The target is the probable chemoreceptor glutamine deamidase CheD from Spirochaetaceae.

Target sequence: MRLDVGIGEFGVSARLEDEIKTYALGSCVAVIAYDQERHVAGLIHIALPEAKVNLDKAKKRPGYFADSGLPIFLQALEKQGANRRKLKIKLAGGASIMDENRQFDIGRRNMIAIKRFLWKVGLGVLREDVGGTISRTVRIEVKTGEVTISNAKSVWSL

Starting minibinder: DEEMREEVEEILEELFDENGLSEKDRRFLRNYFFHLVAEGIFPDWTRAQLRFFFREEIKEYLKKK

The two are predicted to dock like this:
Amino acid sequence: MRLDVGIGEFGVSARLEDEIKTYALGSCVAVIAYDQERHVAGLIHIALPEAKVNLDKAKKRPGYFADSGLPIFLQALEKQGANRRKLKIKLAGGASIMDENRQFDIGRRNMIAIKRFLWKVGLGVLREDVGGTISRTVRIEVKTGEVTISNAKSVWSL
Amino acid sequence: DEEMREEVEEILEELFDENGLSEKDRRFLRNYFFHLVAEGIFPDWTRAQLRFFFREEIKEYLKKK
């Protein structure tokens, strides 16, 4: 079955027949996590770097923000049986919305916030397909851990 | 989301005036915020929540100029 993940949402699954998919990432970033030994997959669709800009939204839908969403995402993965220390992390998205003002590029700021959190909890990023000015739709297959990215023009593996 | 776009325009004009922003800064920030709106990252945000977010973003913009 396909679990569709919208903005600020996340999905986790240990069912081998499942896939998890999120659509049309622009400046938002998908954080994809996989435990190969236990076949536990997860995907979270992060929109903004820090919850302080809307604490009410962070309480109601923590996945909107990197700092509120990632802890809950990791907890959900563990609840499905994942070993946090065995998680392989991949990132996709974070497209630039402005050509030249990097301090205000929300895509880049999302990436920084996500990597800072991962570093703090001892998780590295295995692969990433980030930045640019493209739209990305991302899917992970629970059975294999295969991550596929697509847009209107192409399909490729991450 | 025509209603949201009109509300955003009103908020931004207020904030731009409050901060005495140059026309160059207004043009940049308007494009930036409307791009975010077009990406759909603010579903069900109230006016107060949007205003707070935009105000904090403008503060960051001015701090890093």
């Amino acid at each position: 079955m396909r679990l569709d993940v919208g903005i600020g949402e996340f999905g986790v699954s240990a069912r081998l027949e499942d896939e998890i998919k999120t659509y049309a990432l622009g400046s938002c970033v998908a954080v994809i996590a996989y435990d190969q030994e236990r076949h536990v997959a997860g995907l979270i669709h992060i929109a903004l770097p820090e919850a302080k800009v809307n604490l009410d939204k962070a309480k109601k839908r923590p996945g909107y923000f990197a700092d509120s969403g990632l802890p809950i995402f990791l907890q959900a993965l563990e609840k499905q049986g994942a070993n946090r220390r065995k998680l392989k992390i991949k990132l996709a998205g974070g497209a630039s919305i402005m050509d030249e003002n990097r301090q205000f590029d929300i895509g880049r700021r999302n990436m920084i916030a996500i990597k800072r959190f991962l570093w703090k909890v001892g998780l590295g990023v295995l692969r990433e397909d980030v930045g640019g000015t493209i739209s990305r739709t991302v899917r992970i297959e629970v059975k294999t851990g295969e991550v596929t990215i697509s847009n209107a023009k192409s399909v490729w593996s991450l | 989301d025509e209603e949201m776009r009109e509300e955003v325009e009103e908020i931004l004009e207020e904030l731009f005036d409050e901060n005495g922003l140059s026309e160059k800064d207004r043009r940049f920030l308007r494009n930036y915020f409307f791009h975010l709106v077009a990406e759909g990252i603010f579903p069900d945000w109230t006016r107060a929540q949007l205003r707070f977010f935009f105000r904090e973003e403008i503060k960051e913009y001015l701090k890093k100029k």

All structures and binding changes here are computed predictions, not laboratory measurements.

Round 1 makes the binder mutations L36V, F53V and Y61M. L36, on helix 2, rests against target I97 and I106. On helix 3, F53 meets target L48 and V53, and Y61 meets target F104. According to the prediction, the variant binds far worse than the starting design, which remains the current lead. The valines lose target I97 and L48, while the methionine still reaches F104. Shorter side chains probably underfill this hydrophobic surface, though no single mutation can be blamed.

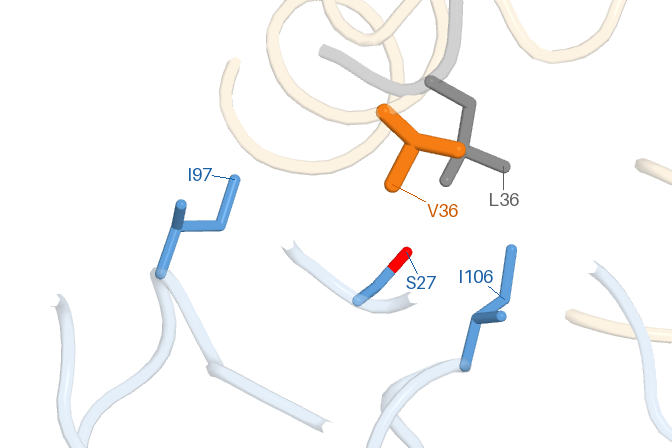
L36V beside target S27, I97 and I106, with the old side chain gray, the new one orange and target residues blue. These views use one predicted model apiece and draw its polar contacts as dashes; a bond that most other predictions lack is treated as absent in the text.

Round 2 combines I41Y with F53H. The binder's loop residue I41 nestles against target I7, A47 and L48, and F53 shares L48. One would expect this variant to bind far more weakly than the current lead, and it is dropped. The model cannot place it reliably, so contacts offer no explanation. Larger or more polar groups may suit the nonpolar patch around target L48 poorly.

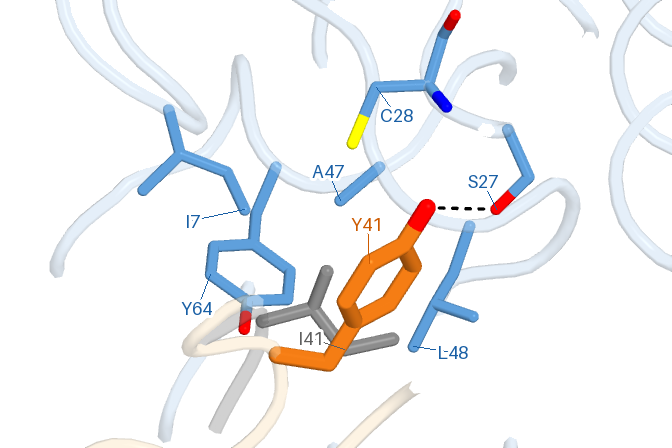
I41Y near target I7, A47, L48 and Y64.

Round 3 introduces W45Q and E57D. W45, in the binder's loop, lies across target L48, N54 and K57, while binder E57 touches target F104 and forms a salt bridge with R109. The predicted outcome is a steep decline in binding, so neither is kept. No dependable binding position emerges. Glutamine lacks the broad ring, and the shorter aspartate may not reach the arginine.

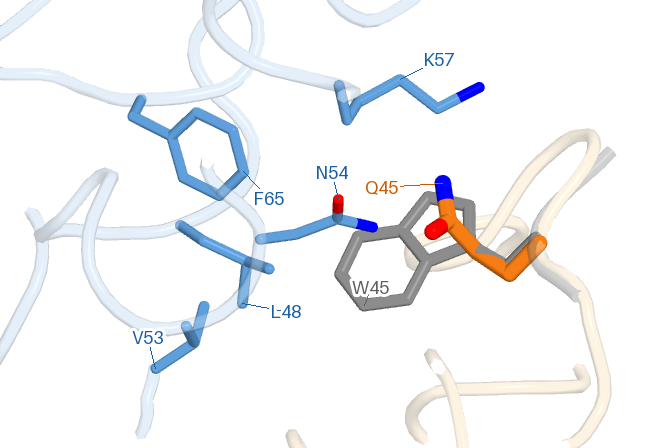
W45Q, laid onto the earlier design's pose, near target L48, N54 and K57.

Round 4 looks at N31R and Y61F. Binder N31, on helix 2, touches target M98, and Y61 lies against target F104. The predicted call is enhanced binding, and this variant becomes the current lead. R31 keeps M98 and adds a salt bridge to target E100, F61 keeps F104, and the backbone of binder I41 gains a hydrogen bond to target Y64. The charge pair or the more hydrophobic ring could be responsible.

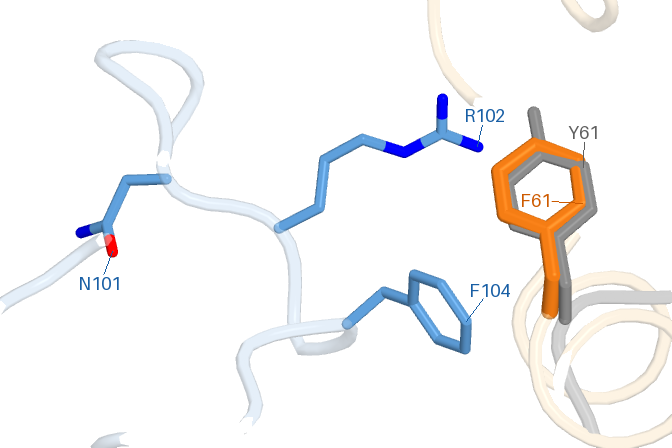
Y61F beside target N101, R102 and F104.

Round 5 makes E56Y and K64A on helix 3. Binder E56 has no lasting contact, and K64 only grazes target Q103. According to the prediction, the variant binds better than the current lead, and both mutations carry forward. Y56 lies against target K52 and V53 and hydrogen-bonds to E50 and K52, while A64 stays peripheral. The added surface may help, as may removing the lysine.

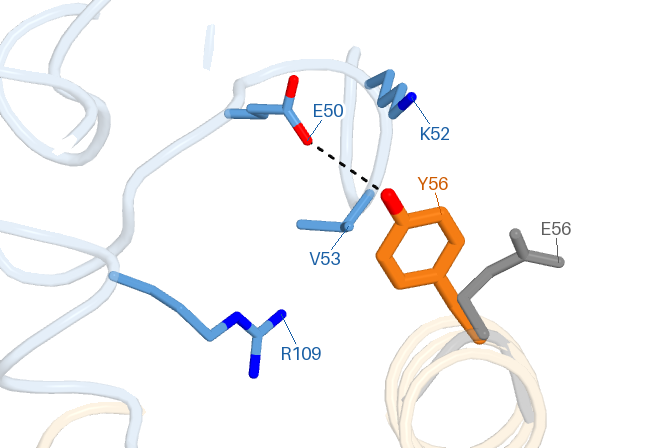
E56Y beside target E50, K52 and V53.

Round 6 combines F28Y, P43A and E60I. Binder F28 contacts target M98, N101 and F104. P43 touches target Y64 and hydrogen-bonds through its backbone to K57, and binder E60 skims target F104 and R109. One would expect tighter binding, and the variant takes over as the current lead. Y28 trades target N101 for E100, A43 makes only slight contact, and I60 settles against target F104 and R109. Binder Y32 gains a hydrogen bond to the backbone of target I106, although R31 loses its salt bridge. Fuller hydrophobic cover around target F104 is a plausible, unisolated cause.

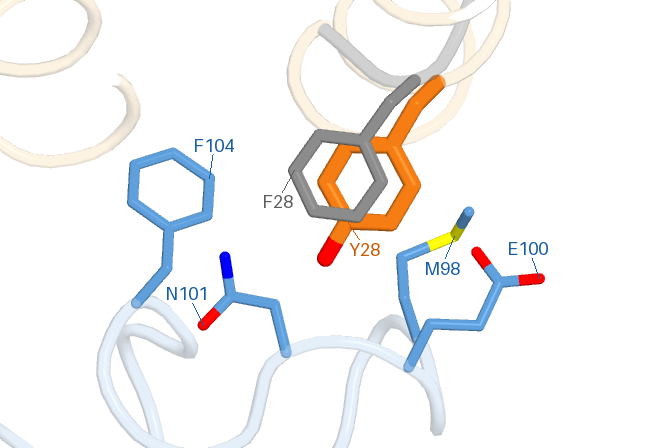
F28Y beside target M98, E100, N101 and F104.

Round 7 introduces W45F and A64T. Binder W45 spans target L48, N54 and K57, and A64 brushes target N101 and Q103. The predicted outcome is essentially no change in binding, so the current lead stays. F45 gives up L48 but keeps N54 and K57, while T64 hydrogen-bonds to N101 and touches Q103. Either a smaller ring suffices, or the threonine offsets its cost.

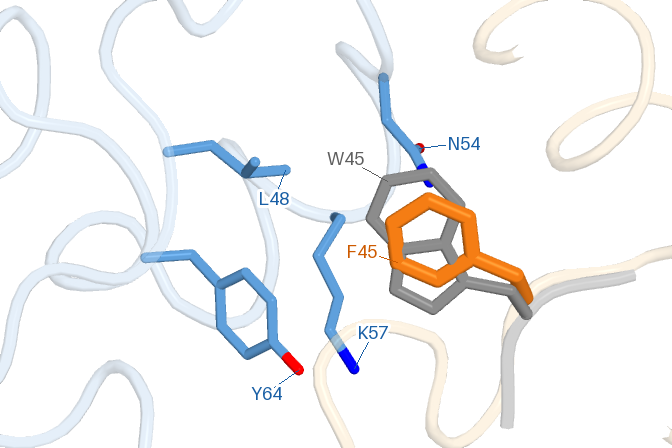
W45F beside target L48, N54 and K57.

Round 8 looks at F52W, E57W and I60S on helix 3. Binder F52 touches target V53, and E57 and I60 both meet target F104 and R109. The predicted call is sharply reduced binding, and the set is discarded. W52 keeps its contact, W57 reaches target I106 but cannot form the salt bridge, and S60 hardly engages. Binder Y28, L29 and Y32 all lose target F104, suggesting that the cluster around that ring is disrupted.

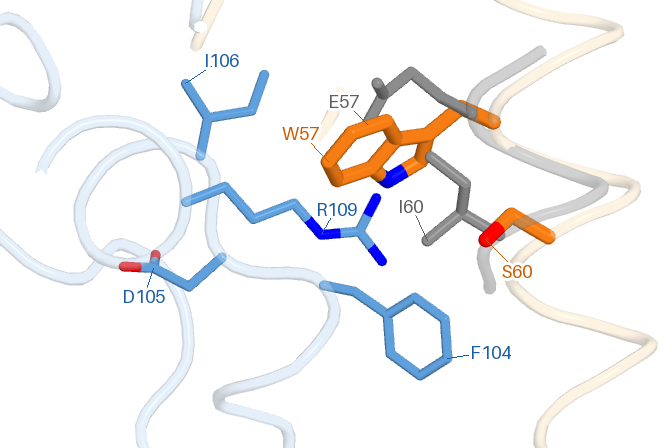
E57W and I60S beside target F104, I106 and R109.

Round 9 makes D44Q and Q49Y. D44, in the binder's loop, sits at the edge of target K57, and Q49, on helix 3, touches and hydrogen-bonds to target N54. According to the prediction, the variant binds far worse than the current lead and is set aside. Its placement is too uncertain to interpret. A lost charge near the lysine or a bulky ring beside the asparagine could be the cause.

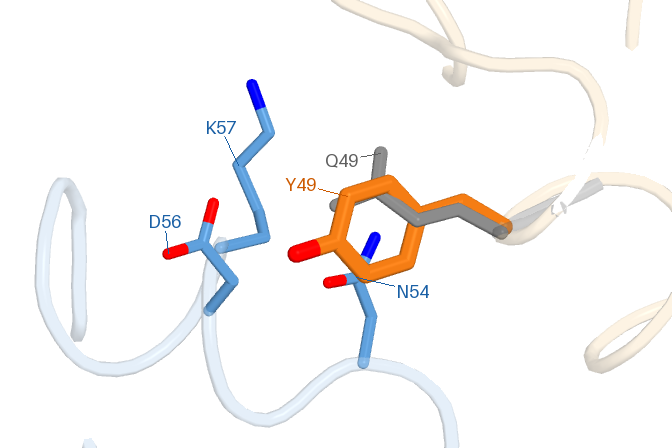
Q49Y, laid onto the earlier design's pose, near target N54, D56 and K57.

Round 10 combines Y28I with E39I. Binder Y28 covers target M98, E100 and F104. E39, on helix 2, touches target G26 and hydrogen-bonds to the side chain and backbone of S27. One would expect weaker binding, and the current lead stands. Both isoleucines make only glancing contact, and binder R31 and Y32 lose target M98. Isoleucine probably replaces neither the ring's coverage nor the glutamate's hydrogen bonding.

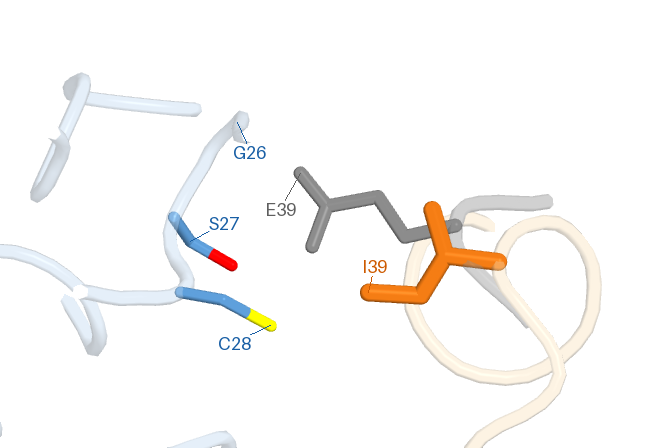
E39I beside target G26, S27 and C28.

Round 11 introduces Y32F, E39R and E57S. Binder Y32 sits among target I97, M98, F104 and D105, hydrogen-bonding to the backbone of F104 and I106. E39 holds target S27, and E57 pairs with target R109. The predicted outcome is a large decline in binding, and nothing is kept. F32 retains hydrophobic contact without the hydrogen bonds, R39 bonds to the backbone of target A24 instead of S27, and S57 loses the salt bridge. Each removes a polar anchor, so all may contribute.

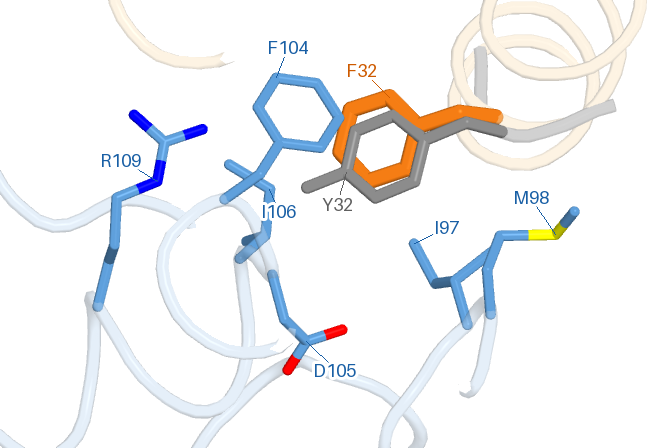
Y32F beside target I97, M98, F104 and I106.

Round 12 looks at R31K, E39R and F52W. These binder positions meet target M98, the G26–S27 loop and V53, respectively. The predicted call is greatly reduced binding, leaving the current lead in place. K31 and W52 keep those partners, but R39 again moves to target A24, and binder W45 loses target K57. The arginine is the likeliest suspect, though F52W also appears in round 8.

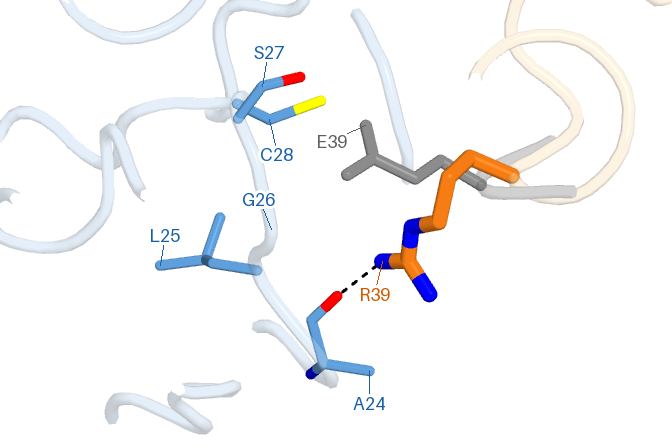
E39R beside target A24, G26 and S27.

Round 13 makes I41L, F53Y and A64Q. Binder I41 contacts target C28, A47 and L48, with a backbone hydrogen bond to Y64. F53 meets target L48 and V53, and binder A64 is marginal. According to the prediction, the variant binds worse than the current lead and is not retained. L41 keeps only L48, Y53 keeps its partners, Q64 remains marginal, and binder I60 loses target R109. Isoleucine's branching may fit this spot better than leucine's.

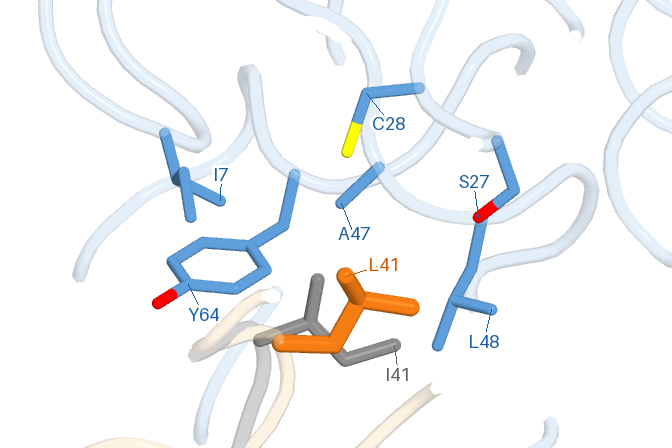
I41L beside target C28, A47, L48 and Y64.

Round 14 combines M4L with the reversions Y28F and Y56E. M4, on helix 1, makes no regular contact. Binder Y28 covers target M98, E100 and F104, and Y56 engages target E50, K52 and V53. One would expect about equally tight binding, so the current lead is unchanged. F28 keeps the same partners, while L4 and E56 have none. Neither tyrosine appears essential, which cautions against crediting them with the earlier gains.

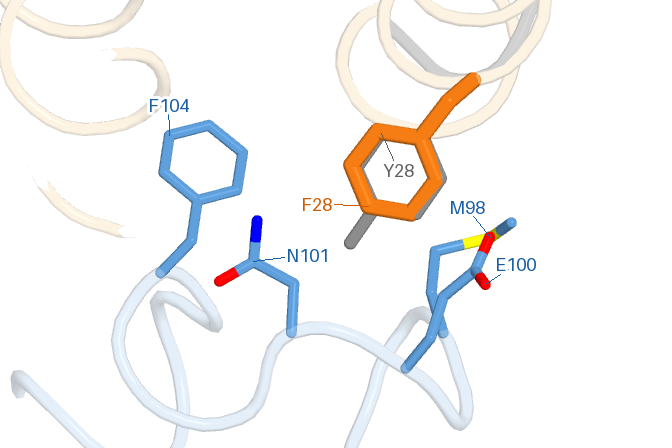
Y28F beside target M98, E100 and F104.

Round 15 introduces Y32F, E39T and I41L. Binder Y32 bonds to the target backbone at F104 and I106, E39 bonds to target S27, and I41 lies against target C28, A47 and L48. The predicted outcome is a severe decline in binding, and the variant is dropped. F32 and T39 lose those hydrogen bonds, and L41 touches only target L48 and Y64. The losses probably add up.

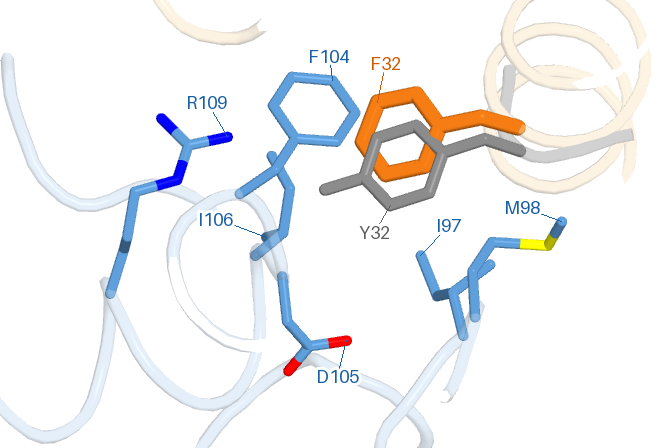
Y32F among target I97, M98, F104, D105 and I106.

Round 16 looks at L29S and Y56W. Binder L29, on helix 2, leans on target F104, and Y56 meets target E50, K52 and V53. The predicted call is much reduced binding, so the current lead holds. No trustworthy complex is available to explain this. Since binder position 56 tolerates glutamate, losing the leucine seems likelier to matter, although tryptophan could be too bulky.

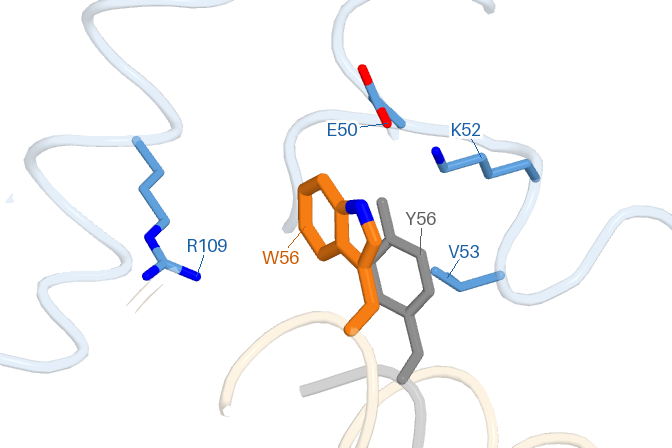
Y56W near target E50, K52 and V53.

Round 17 makes E2R, H35Q and E39Q. Binder E2, on helix 1, has no consistent partner, H35 touches target I97, and E39 bonds to target S27. According to the prediction, the variant binds much like the current lead, which is retained. R2 stays off the interface, Q35 keeps I97, and Q39 preserves the hydrogen bonds to S27. Reach and hydrogen bonding therefore seem more important than negative charge at binder position 39.

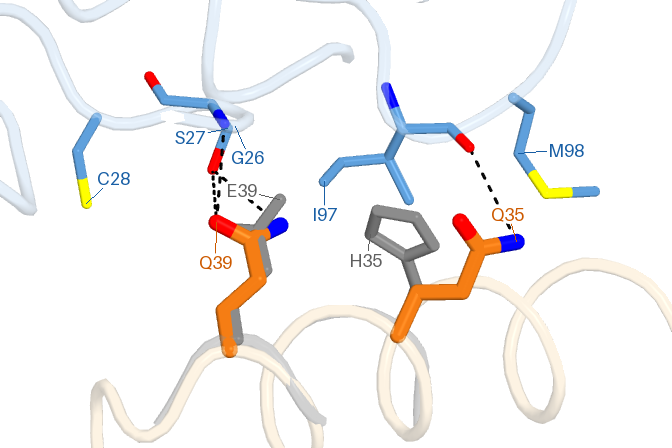
E39Q and H35Q beside target G26, S27 and I97.

The best design is the round 6 variant, carrying F28Y, N31R, P43A, E56Y, E60I, Y61F and K64A. It is predicted to bind far better than the start, with a confidently modelled interface.

Final sequence: DEEMREEVEEILEELFDENGLSEKDRRYLRRYFFHLVAEGIFADWTRAQLRFFFRYEIKIFLKAK

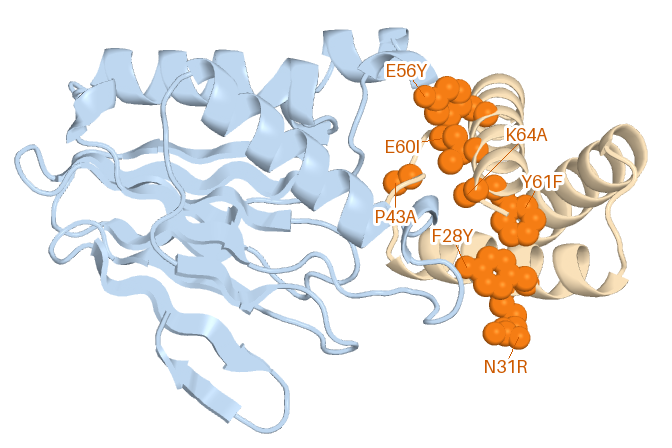
The final complex, with the target pale blue, the binder pale orange and side chains that differ from the start as orange spheres.

The predictions favor a binder that surrounds target F104 and covers I97 and M98 with hydrophobic side chains: aromatic rings at binder positions 28 and 61, leucines at 29 and 36, and isoleucine at 60. Around target L48 and V53, they favor binder I41, phenylalanines at 52 and 53, and an aromatic residue at 45. The preferred polar anchors are binder Y32 against the target backbone, glutamate or glutamine at 39 for target S27, E57 for target R109, and Q49 for target N54. Binder positions 35, 56 and 64 allow some latitude.

The predictions disfavor shrinking the hydrophobic contacts, reshaping binder I41, removing the Y32 hydroxyl or the E57 salt bridge, and placing arginine or short branched residues at 39. Because every round changes several residues, each preference remains an inference from combinations.